# Refitting a nanobody to an Arabidopsis glycosyltransferase

The surface covered by this nanobody combined a charged, arginine-rich helix, neighbouring loops and a strand bearing a tyrosine. It belonged to glycosyltransferase family protein 64 C3 from Arabidopsis thaliana.

Target sequence: DPDPCDATNQREFQKLRSDQITVLINGYSEYRIPLLQTIVASYSSSSIVSSILVLWGNPSTPDQLLDQLYQNLTQYSPGSASISLIQQSSSSLNARFLPRSSVDTRAVLICDDDVEIDQRSLEFAFSVWKSNPDRLVGTFVRSHGFDLQGKEWIYTVHPDKYSIVLTKFMMMKQDYLFEYSCKGGVEMEEMRMIVDQMRNCEDILMNFVAADRLRAGPIMVGAERVRDWGDARNEEVEERVRDVGLSSRRVEHRKRRGNCIREFHRVMGKMPLMYSYGKVVNSVGEQGLCRKAGKLVFCDRD

Starting nanobody: QVQLQESGGGLVQPGGSLRLSCAASGFTFSDYWMSWVRQAPGEGREWVSGISGSGGYTYYADSVKGRFTIARDNVKNTLYLLMDSLKSDDTAVYYCARELYYDSSGEGYFDYWGQGTQVTVSS

Computed backbone of the complex, before any changes:
């Protein structure tokens, strides 16, 4: 699109489709193309997916390879969802959140090219989002925290609360694309520049945007099956991914993302992230239901 | 075509110093985070240090913090690792690697690697 912030790209929420979602999925690594094709095929088969936009962020990829990728995406995806391959004009991670005129759904799903959840869990996540359309809804969460000893904000995992949804699976209101990319003036420009400098943290910045606008935390949803190909413990991890010393790298990544949180706090002058508690799961039978005489009833014992 | 070429390795006594260099070509060097990764004999690869495209942010593994310094010269398209107070544990092949764009997973991802340069610290 020539101007992603053109007013014609900002549609009224009520006029957007409410029954389906648009999937925005990043691709970069040529080594990940078979995985990307599998994920797109899987999500395209769901009746709640209207379209899938594959956002190709590697400017060095030969046009011939991109043509082959597009052919494969459309040929091997059995569903009715429309599939587009968009070669982005830059490698900026901020570009994944650009508004696009082709997005005609209230909800967008932001996802990565190395994580897949099953169709039933995708549909469940959409149901949760429809009941909470202003909230970020996702399956992978992390937390901000304040390190009292170091007197600084950090990026961490808490056992009982969270404040950050990851782009591995992040469902949100389409409006947040405009909020992130087109609004917020010089503060947002500086924060997007920090994302570019760090080549990281666009997901954290989106969480800041949503939390600041809503004054509420995100919602974690459970998934029945998760395939996380970026996890080193996965037996099908690509050779280049497996060759890096994961433990020493995890500490560096945590520090880098903590630095992003501190920089975003400095620029905004406040900490808008808010904690959420609990996980929404698709199972009535996990609590409070017992089988008695062949029927599901509430457990009235103890 | 992306190319990364390390140099500057060698044999050094404990407590000594070395400067490794990595010449980069075939891409806009200043756009990418770069890292040094090492592999000791019979072991997996260990991330050592990373530096932002501009050079404004640097990070180190705990095992080398305070002894090693990562730097870059974006005019000469060269990455450096200045190693001081070397120990026998630092003996390894040292690789220059360009950071792949990956996101929230915390996994180390590099799309191009150099051939490596050997550093041997004699006991």
């Amino acid at each position: 699109d020539p101007d992603p912030c053109d007013a014609t790209n900002q549609r009224e929420f009520q006029k957007l489709r409410s029954d389906q979602i648009t999937v925005l999925i990043n691709g970069y690594s040529e080594y990940r193309i078979p995985l990307l094709q599998t994920i797109v095929a899987s999500y395209s088969s769901s009746s709640i997916v209207s379209s899938i936009l594959v956002l190709w962020g590697n400017p060095s990829t030969p046009d011939q390879l991109l043509d082959q990728l597009y052919q494969n995406l459309t040929q091997y995806s059995p569903g009715s969802a429309s599939i587009s391959l968009i070669q982005q004009s830059s490698s900026s991670l901020n570009a994944r959140f650009l508004p696009r005129s082709s997005v005609d759904t209230r909800a967008v799903l932001i996802c990565d090219d190395d994580v897949e959840i099953d169709q039933r869990s995708l549909e469940f996540a959409f149901s949760v989002w429809k009941s909470n359309p202003d909230r970020l809804v996702g399956t992978f969460v992390r937390s901000h925290g304040f390190d009292l000893q170091g007197k600084e904000w950090i990026y961490t995992v808490h056992p009982d609360k969270y404040s950050i949804v990851l782009t591995k699976f992040m469902m949100m209101k389409q409006d947040y694309l405009f909020e992130y990319s087109c609004k917020g003036g010089v503060e947002m420009e500086e924060m997007r520049m920090i994302v570019d400098q760090m080549r990281n943290c666009e997901d954290i910045l989106m969480n800041f945007v949503a939390a600041d606008r809503l004054r509420a935390g995100p919602i974690m949803v459970g998934a029945e099956r998760v395939r996380d190909w970026g996890d080193a413990r996965n037996e099908e991890v690509e050779e280049r991914v497996r060759d890096v010393g994961l433990s020493s790298r995890r500490v560096e990544h945590r520090k880098r993302r903590g630095n992003c949180i501190r920089e975003f706090h400095r620029v905004m002058g406040k900490m808008p992230l808010m904690y959420s508690y609990g996980k929404v799961v698709n199972s009535v039978g996990e609590q409070g239901l017992c089988r008695k005489a062949g029927k599901l009833v509430f457990c009235d014992r103890d | 075509q992306v190319q990364l070429q390390e140099s500057g390795g060698g044999l050094v006594q404990p407590g000594g110093s070395l400067r490794l260099s990595c010449a980069a070509s075939g891409f806009t060097f200043s756009d990418y985070w770069m890292s040094w990764v090492r592999q000791a004999p019979g072991e997996g690869r260990e991330w050592v240090s990373g530096i932002s495209g501009s050079g404004g942010y640097t990070y180190y593994a705990d095992s080398v913090k305070g002894r090693f310094t990562i730097a870059r010269d974006n005019v000469k398209n060269t990455l450096y690792l200045l190693m001081d107070s070397l120990k026998s544990d630092d003996t390894a092949v040292y690789y220059c690697a360009r950071e792949l764009y990956y996101d929230s997973s915390g996994e180390g991802y590099f799309d191009y690697w150099g051939q490596g340069t050997q550093v041997t610290v004699s006991s």

Residues are numbered sequentially along each chain, without an antibody numbering scheme. At the start, the binder's Trp33 in CDR1 lay against target Met198, Arg199 and Arg256, while its framework Trp47 and CDR2 Tyr59 lined the helix. In CDR3, Glu99 formed salt bridges with target Arg249 and Arg256, and Leu100 and Tyr101 met target Tyr28.

Each candidate was built on and compared with the baseline, the best design so far. All structures, gains, losses and ties described here were computed, not measured.

## 1. G50D and Y101E

Combining G50D in CDR2 with Y101E in CDR3 left predicted binding essentially unchanged. Gly50 had no stable partner, whereas Asp50 formed salt bridges with target Arg249 and Arg256, close to the like-charged Glu252. Glu101 only grazed target Tyr28, giving up the tyrosine's contacts with Ser91 and Arg199. A gain and a loss may have cancelled, and neither mutation was kept.

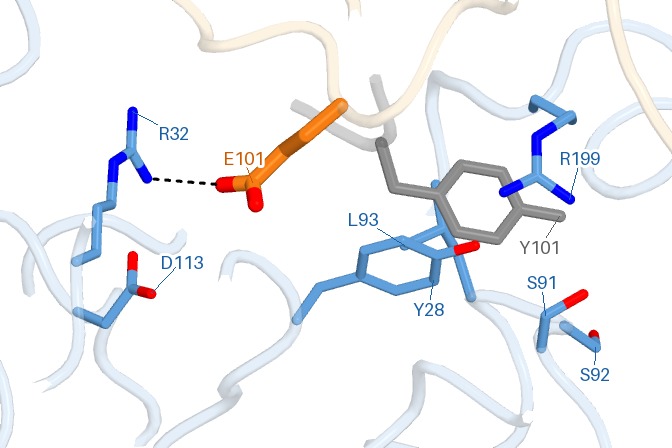
Y101E near target Tyr28, Ser91 and Arg199, with the old side chain gray, the new one orange and target residues blue. In every panel, a dashed line is a polar contact in that particular model; only those that persist from model to model count as bonds in the text.

## 2. G50A

The G50A candidate ranked better and became the baseline. Where glycine had offered no side chain, alanine lightly touched target Glu252 and Arg256. Such faint contacts hardly explain the gain, although the methyl group may have filled a little space or steadied the backbone.

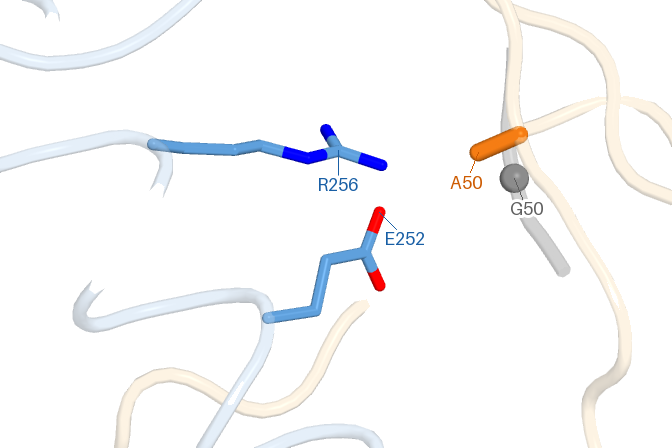
G50A beside target Glu252 and Arg256.

## 3. A50D and G108Y

With A50D and G108Y, the modelled interaction stayed about level, so the baseline stood. Asp50 again paired with target Arg249 and Arg256. In CDR3, Tyr108 replaced glycine's glancing contacts with packing against target Arg32 and Arg233 and hydrogen bonds to Arg233 and the Gly230 backbone. However, the binder shifted and its Tyr59 lost packing against target Lys255 and Arg256, possibly offsetting the additions.

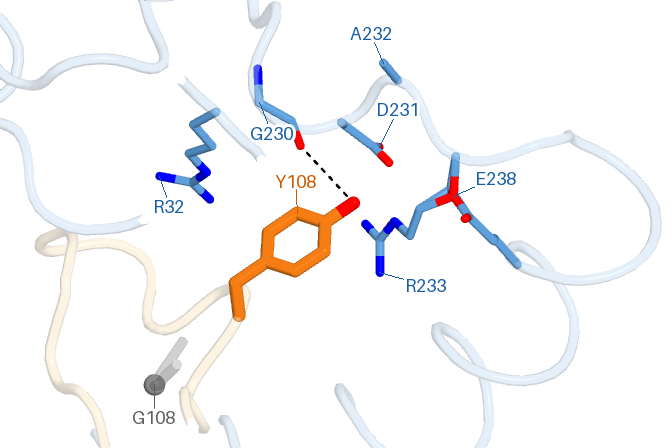
G108Y near target Arg32, Gly230 and Arg233, with the old binder superimposed on the new pose.

## 4. A50D

On its own, A50D slightly improved predicted binding and was carried forward. Alanine's light touch gave way to salt bridges with target Arg249 and Arg256, and the binder's Trp47 gained a backbone hydrogen bond to target Ser248. An acid suits those arginines, but this one also lay against target Glu252, whose repulsion may have limited the benefit.

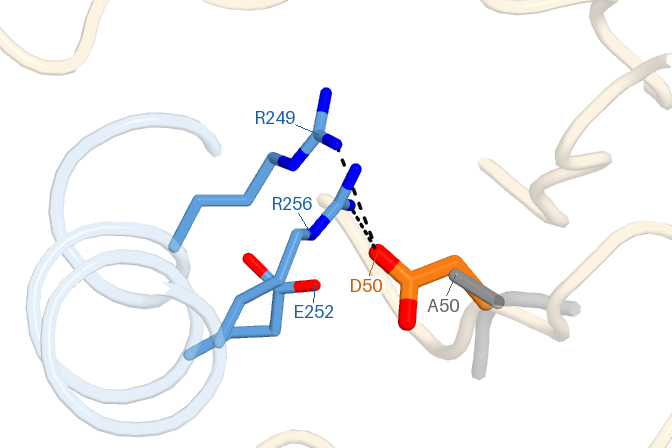
A50D among target Arg249, Glu252 and Arg256.

## 5. E107D and G108A

The CDR3 pair E107D and G108A was predicted to weaken binding and was dropped. Asp107 found a salt bridge to target Arg32 that the glutamate had lacked, and Ala108 sat more firmly against target Arg249 than glycine had. Losses elsewhere may have outweighed this: binder Trp47 lost its bond to target Ser248, Leu100 left target Tyr28, and Phe110 left target Arg249.

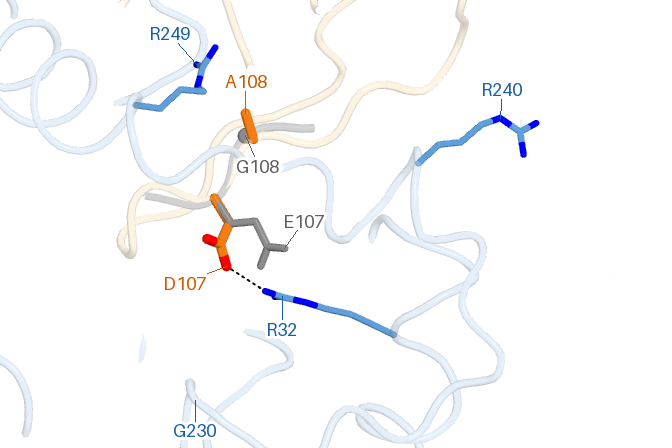
E107D and G108A with target Arg32, Arg240 and Arg249.

## 6. S105R

S105R made no appreciable difference to predicted binding and was not kept. The CDR3 serine had donated or accepted a hydrogen bond at target Lys168. In a shifted pose, arginine instead formed salt bridges with target Asp113 and Asp114, but also approached the positive Arg32. Among such mixed charges, attraction and repulsion may have balanced.

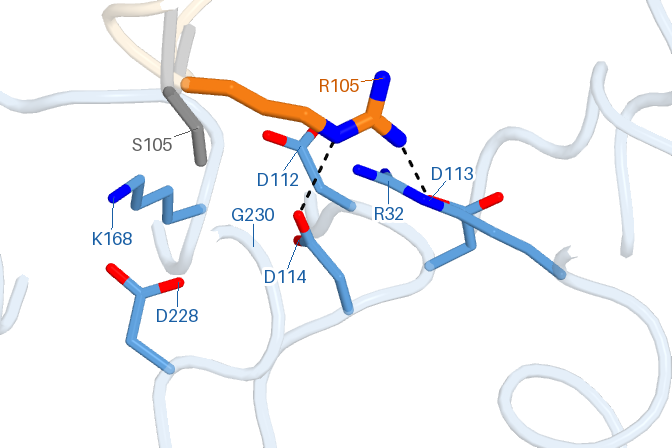
S105R near target Arg32, Asp113, Asp114 and Lys168.

## 7. S104T

S104T ranked about the same as the baseline, which remained in place. Threonine preserved serine's hydrogen bond to target Asp112 and, being bulkier, also rested against Asp203. The binder moved, however, losing its Trp47 bond to target Ser248 and its Leu100 contact with target Tyr28. The exchange appeared roughly even.

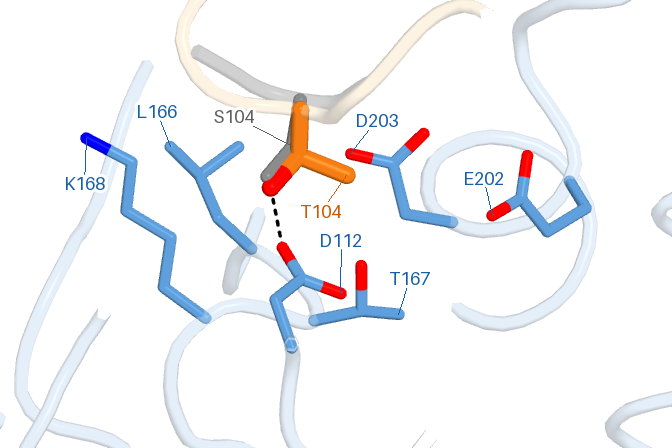
S104T with target Asp112, Lys168 and Asp203.

## 8. Y101F and Y102E

The modelled interaction got stronger with Y101F and Y102E, and both CDR3 mutations entered the baseline. Phe101 kept the ring's packing against target Tyr28, Leu93 and Arg199. Tyr102 had hydrogen-bonded to target Arg249 and Glu252. Its replacement formed salt bridges with target Arg249 and Arg256, hydrogen bonds to Asn200 and His253, and a backbone-to-backbone bond with Arg199. Another acid at the arginine pair is a plausible explanation, though neither mutation was tested alone.

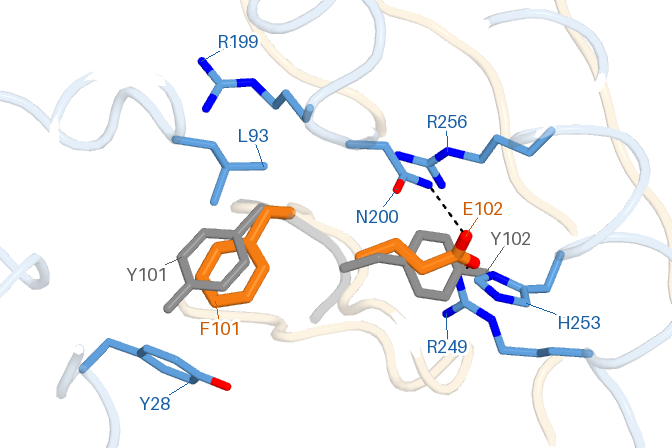
Y101F and Y102E with target Tyr28, Arg199, Arg249 and Arg256.

## 9. F101Y, E102Y and S105Y

Introducing F101Y, E102Y and S105Y reduced predicted binding, leaving the baseline as it was. Tyr105 traded serine's hydrogen bond to target Lys168 for one to Arg142 and broad packing that included Phe140. Tyr101 left the target's Tyr28 patch for Arg32 and Asp113, while Tyr102 stayed on the helix without salt bridges. The added aromatic surface apparently could not repay those losses.

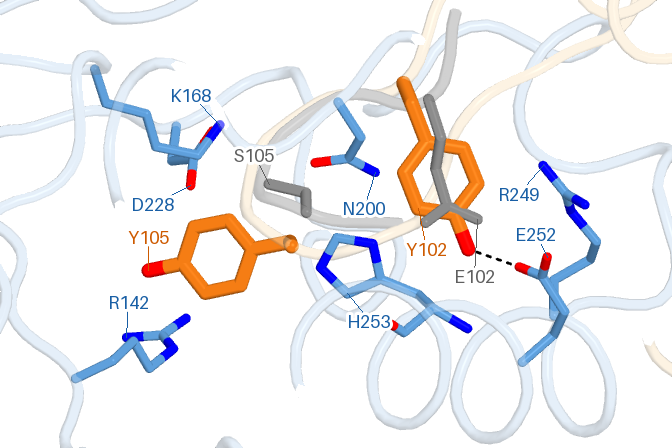
E102Y and S105Y near target Arg142, Lys168, Arg249 and His253.

## 10. F101R and E102Y

F101R with E102Y ranked worse and was set aside. Arg101 still touched target Tyr28, but lost Leu93 and Arg199 and brought its positive charge near Arg96. Tyr102 replaced the glutamate's salt bridges with hydrogen bonds to target Arg249 and Glu252. Either change could have been responsible.

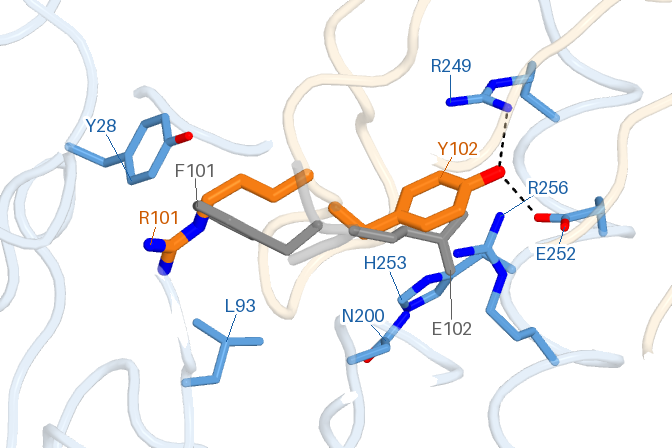
F101R and E102Y with target Tyr28, Leu93, Arg249 and Glu252.

## 11. Y59W, F101Y and E102Y

Predicted binding fell sharply with Y59W, F101Y and E102Y, and none was retained. In CDR2, Trp59 covered the same target helix residues as tyrosine but lacked its hydrogen bond to Asn259. Tyr101 held on to target Tyr28 alone, and Tyr102 could not form salt bridges. Weakening several attachment points at once probably compounded the cost.

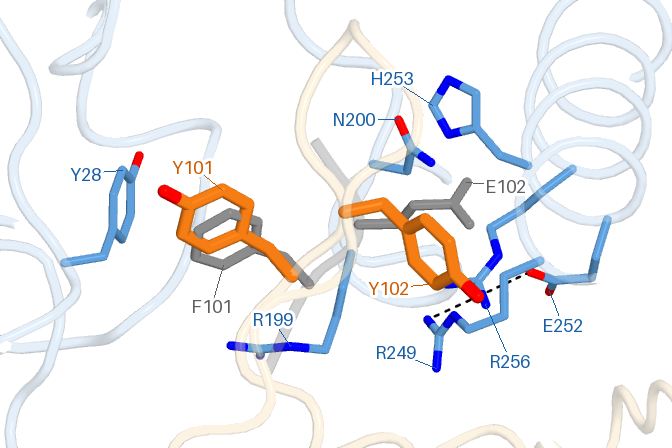
F101Y and E102Y near target Tyr28, Arg199, Arg249 and Arg256.

## 12. E102H and S105D

Together, E102H and S105D were expected to hurt binding, so the baseline held. His102 made an extensive hydrogen-bond network, including target Arg249 and Arg256, but lost the salt bridges to both. Asp105 replaced serine's hydrogen bond with salt bridges to target Arg142 and Lys168, while nearing the acidic Asp228 and Asp231. Hydrogen bonds may have been a poor substitute for charge at binder position 102, though repulsion at 105 could also have contributed.

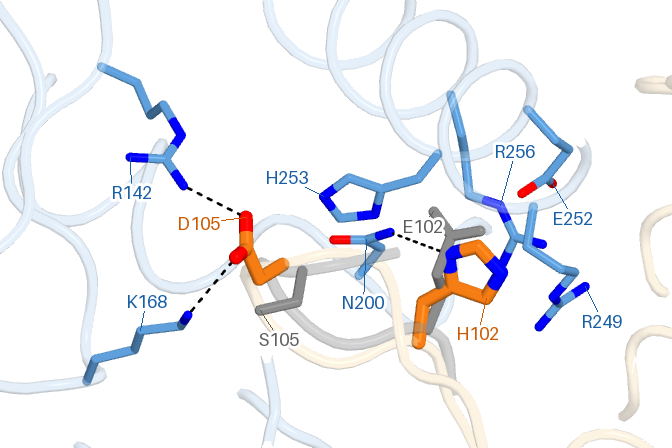
E102H and S105D with target Arg142, Lys168, Arg249 and Arg256.

## 13. L100Q

L100Q was predicted to strengthen binding slightly and joined the baseline. Leucine had rested against target Ser91. Glutamine hydrogen-bonded to that serine, lay against target Tyr28 and preserved the backbone bond to Arg199. Its polar tip seemed a better match for this partly polar spot.

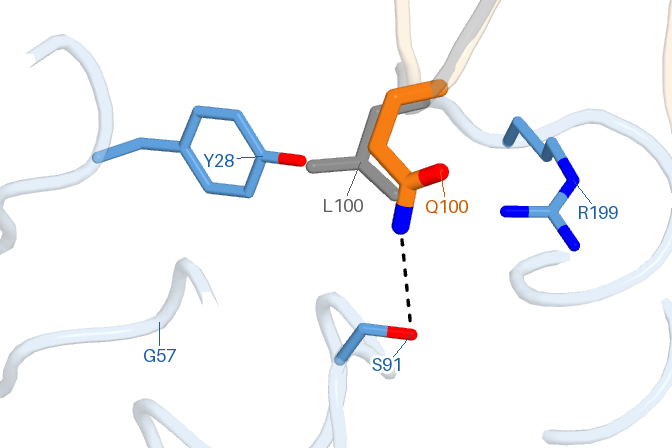
L100Q beside target Tyr28, Ser91 and Arg199.

## 14. Q100T, F101Y and E102Y

The candidate carrying Q100T, F101Y and E102Y ranked far worse and was discarded. Thr100 kept contact with target Tyr28 but lost the bonds to Ser91 and Arg199, and Tyr101 left target Arg199 while gaining Asn26. As the pose changed, Tyr102 abandoned the arginine pair for target Leu93, Asp112 and Asp113. Binder Tyr59 also lost its bond to target Asn259, suggesting that the disruption spread beyond CDR3.

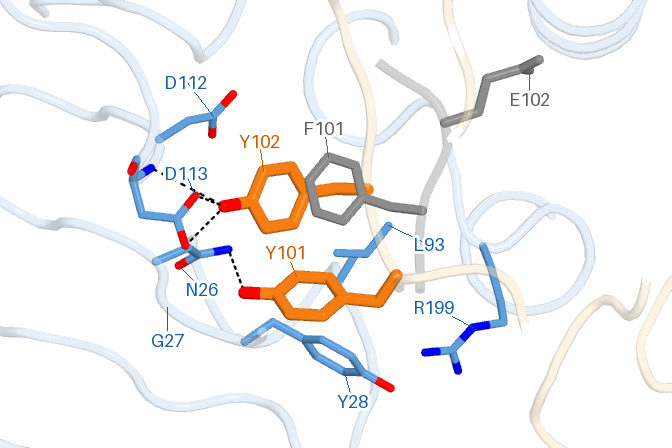
F101Y and E102Y near target Asn26, Tyr28, Leu93 and Asp113, with the old binder superimposed on the new pose.

## 15. Q100L, F101Y and E102H

Q100L, F101Y and E102H made the modelled interaction much weaker and were not adopted. Leu100 moved to target Tyr31, Tyr101 bonded to target Asn26, and His102 offered only a hydrogen bond to target Arg256 in place of glutamate's network. All three positions lost target Arg199, which may have been an anchor for this stretch of the loop.

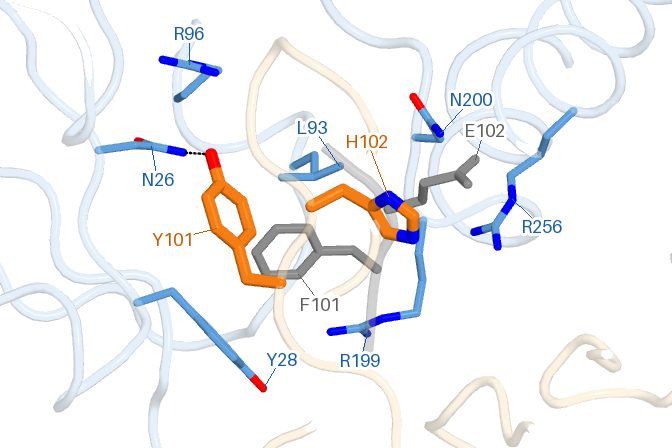
F101Y and E102H with target Asn26, Tyr28, Arg199 and Arg256.

## 16. G106K

Predicted binding was reduced by G106K, so glycine stayed. It had only brushed target Arg249 and His253, whereas lysine formed salt bridges with Asp112, Asp113 and Asp114, close to the positive Arg32. The binder shifted, and its Asp31 and Tyr32 lost contact with target Arg199. Reaching the acidic patch may have cost more than it returned, or the loop may have needed glycine's flexibility.

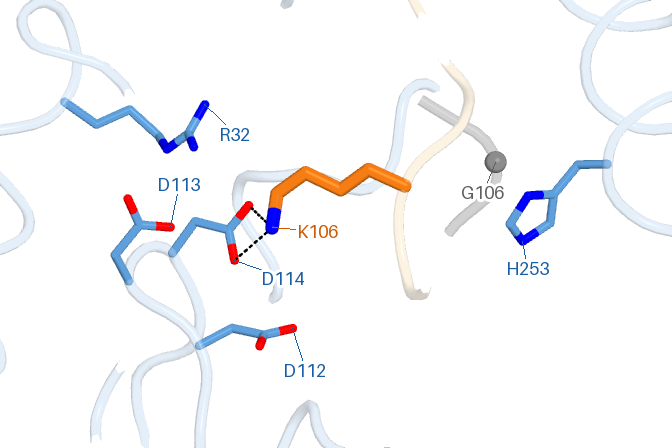
G106K near target Arg32, Asp112, Asp113 and Asp114.

## 17. Y32E, Y59E and E99D

With Y32E, Y59E and E99D, one in each CDR, the design ranked far worse and was rejected. Previously, Tyr32 had leaned on target Arg199, Tyr59 had lined the helix, and Glu99 had paired with target Arg249 and Arg256. The mutant could not be placed reliably, so its contacts are unknown. Removing two rings and shortening an acid plausibly undermined the fit.

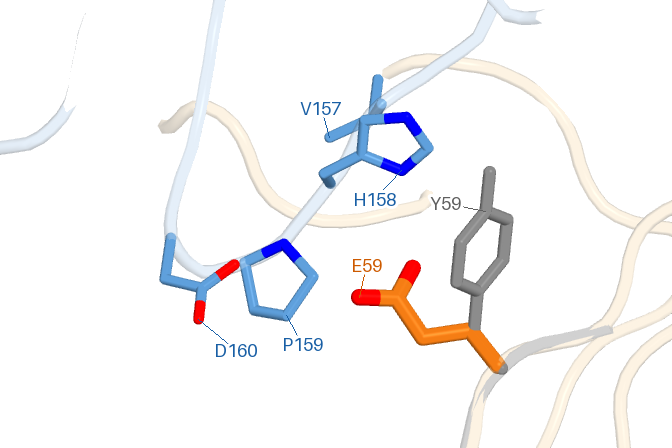
Y59E with target Val157, His158, Pro159 and Asp160, with the old binder superimposed on the new pose.

## 18. Q100L, F101L and E102Y

The combination of Q100L, F101L and E102Y was predicted to weaken binding and was not kept. Leu100 lacked glutamine's hydrogen bonds, while Leu101 still met target Tyr28 and Arg199 but exchanged Leu93 for Ser91. In the altered pose, Tyr102 left the helix for target Asn26, Tyr28 and Gln88. Losing the glutamate's salt bridges was again a likely contributor.

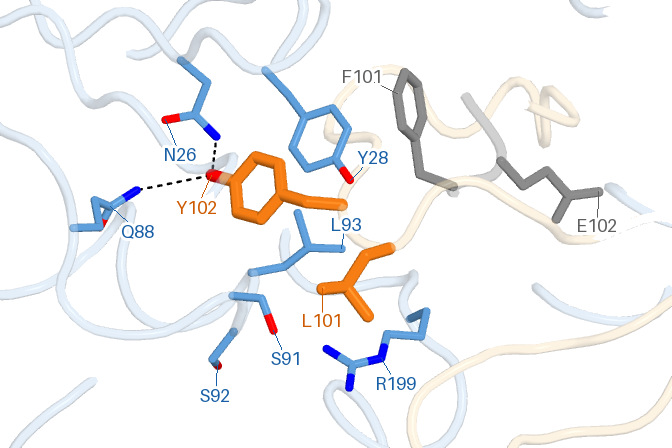
F101L and E102Y near target Asn26, Tyr28, Gln88 and Ser91, with the old binder superimposed on the new pose.

## The final design

Candidate 13 was the best overall. It differed from the start by G50D, L100Q, Y101F and Y102E, ranked far better, and had a confidently predicted interface.

Final nanobody: QVQLQESGGGLVQPGGSLRLSCAASGFTFSDYWMSWVRQAPGEGREWVSDISGSGGYTYYADSVKGRFTIARDNVKNTLYLLMDSLKSDDTAVYYCAREQFEDSSGEGYFDYWGQGTQVTVSS

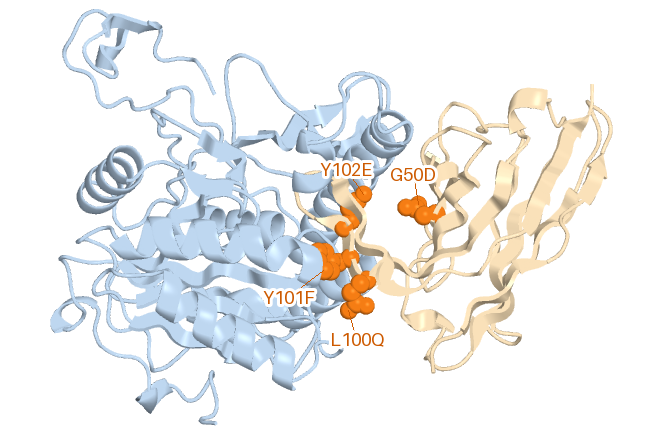
The final complex, with the target pale blue, the binder pale orange and side chains that differ from the start as orange spheres.

## What this target wants from a binder

The predictions favored acids at binder positions 50, 99 and 102, all reaching target Arg249 and Arg256. Every candidate that replaced Glu102 ranked worse, although each carried other mutations too. Alongside these acids, the preferred design had a polar Gln100 for target Ser91 and a nonpolar Phe101 ring for target Tyr28, Leu93 and Arg199. The binder's aromatic Tyr32, Trp33, Trp47, Tyr57 and Tyr59 supplied the surrounding packing.

The predictions argued against replacing several of these anchors at once, and gave no reward for the larger or charged side chains tried at binder positions 104 to 108, where new contacts came with losses elsewhere. They favored keeping that stretch largely small and flexible, while preserving the hold on target Arg199 and the arginine-rich helix.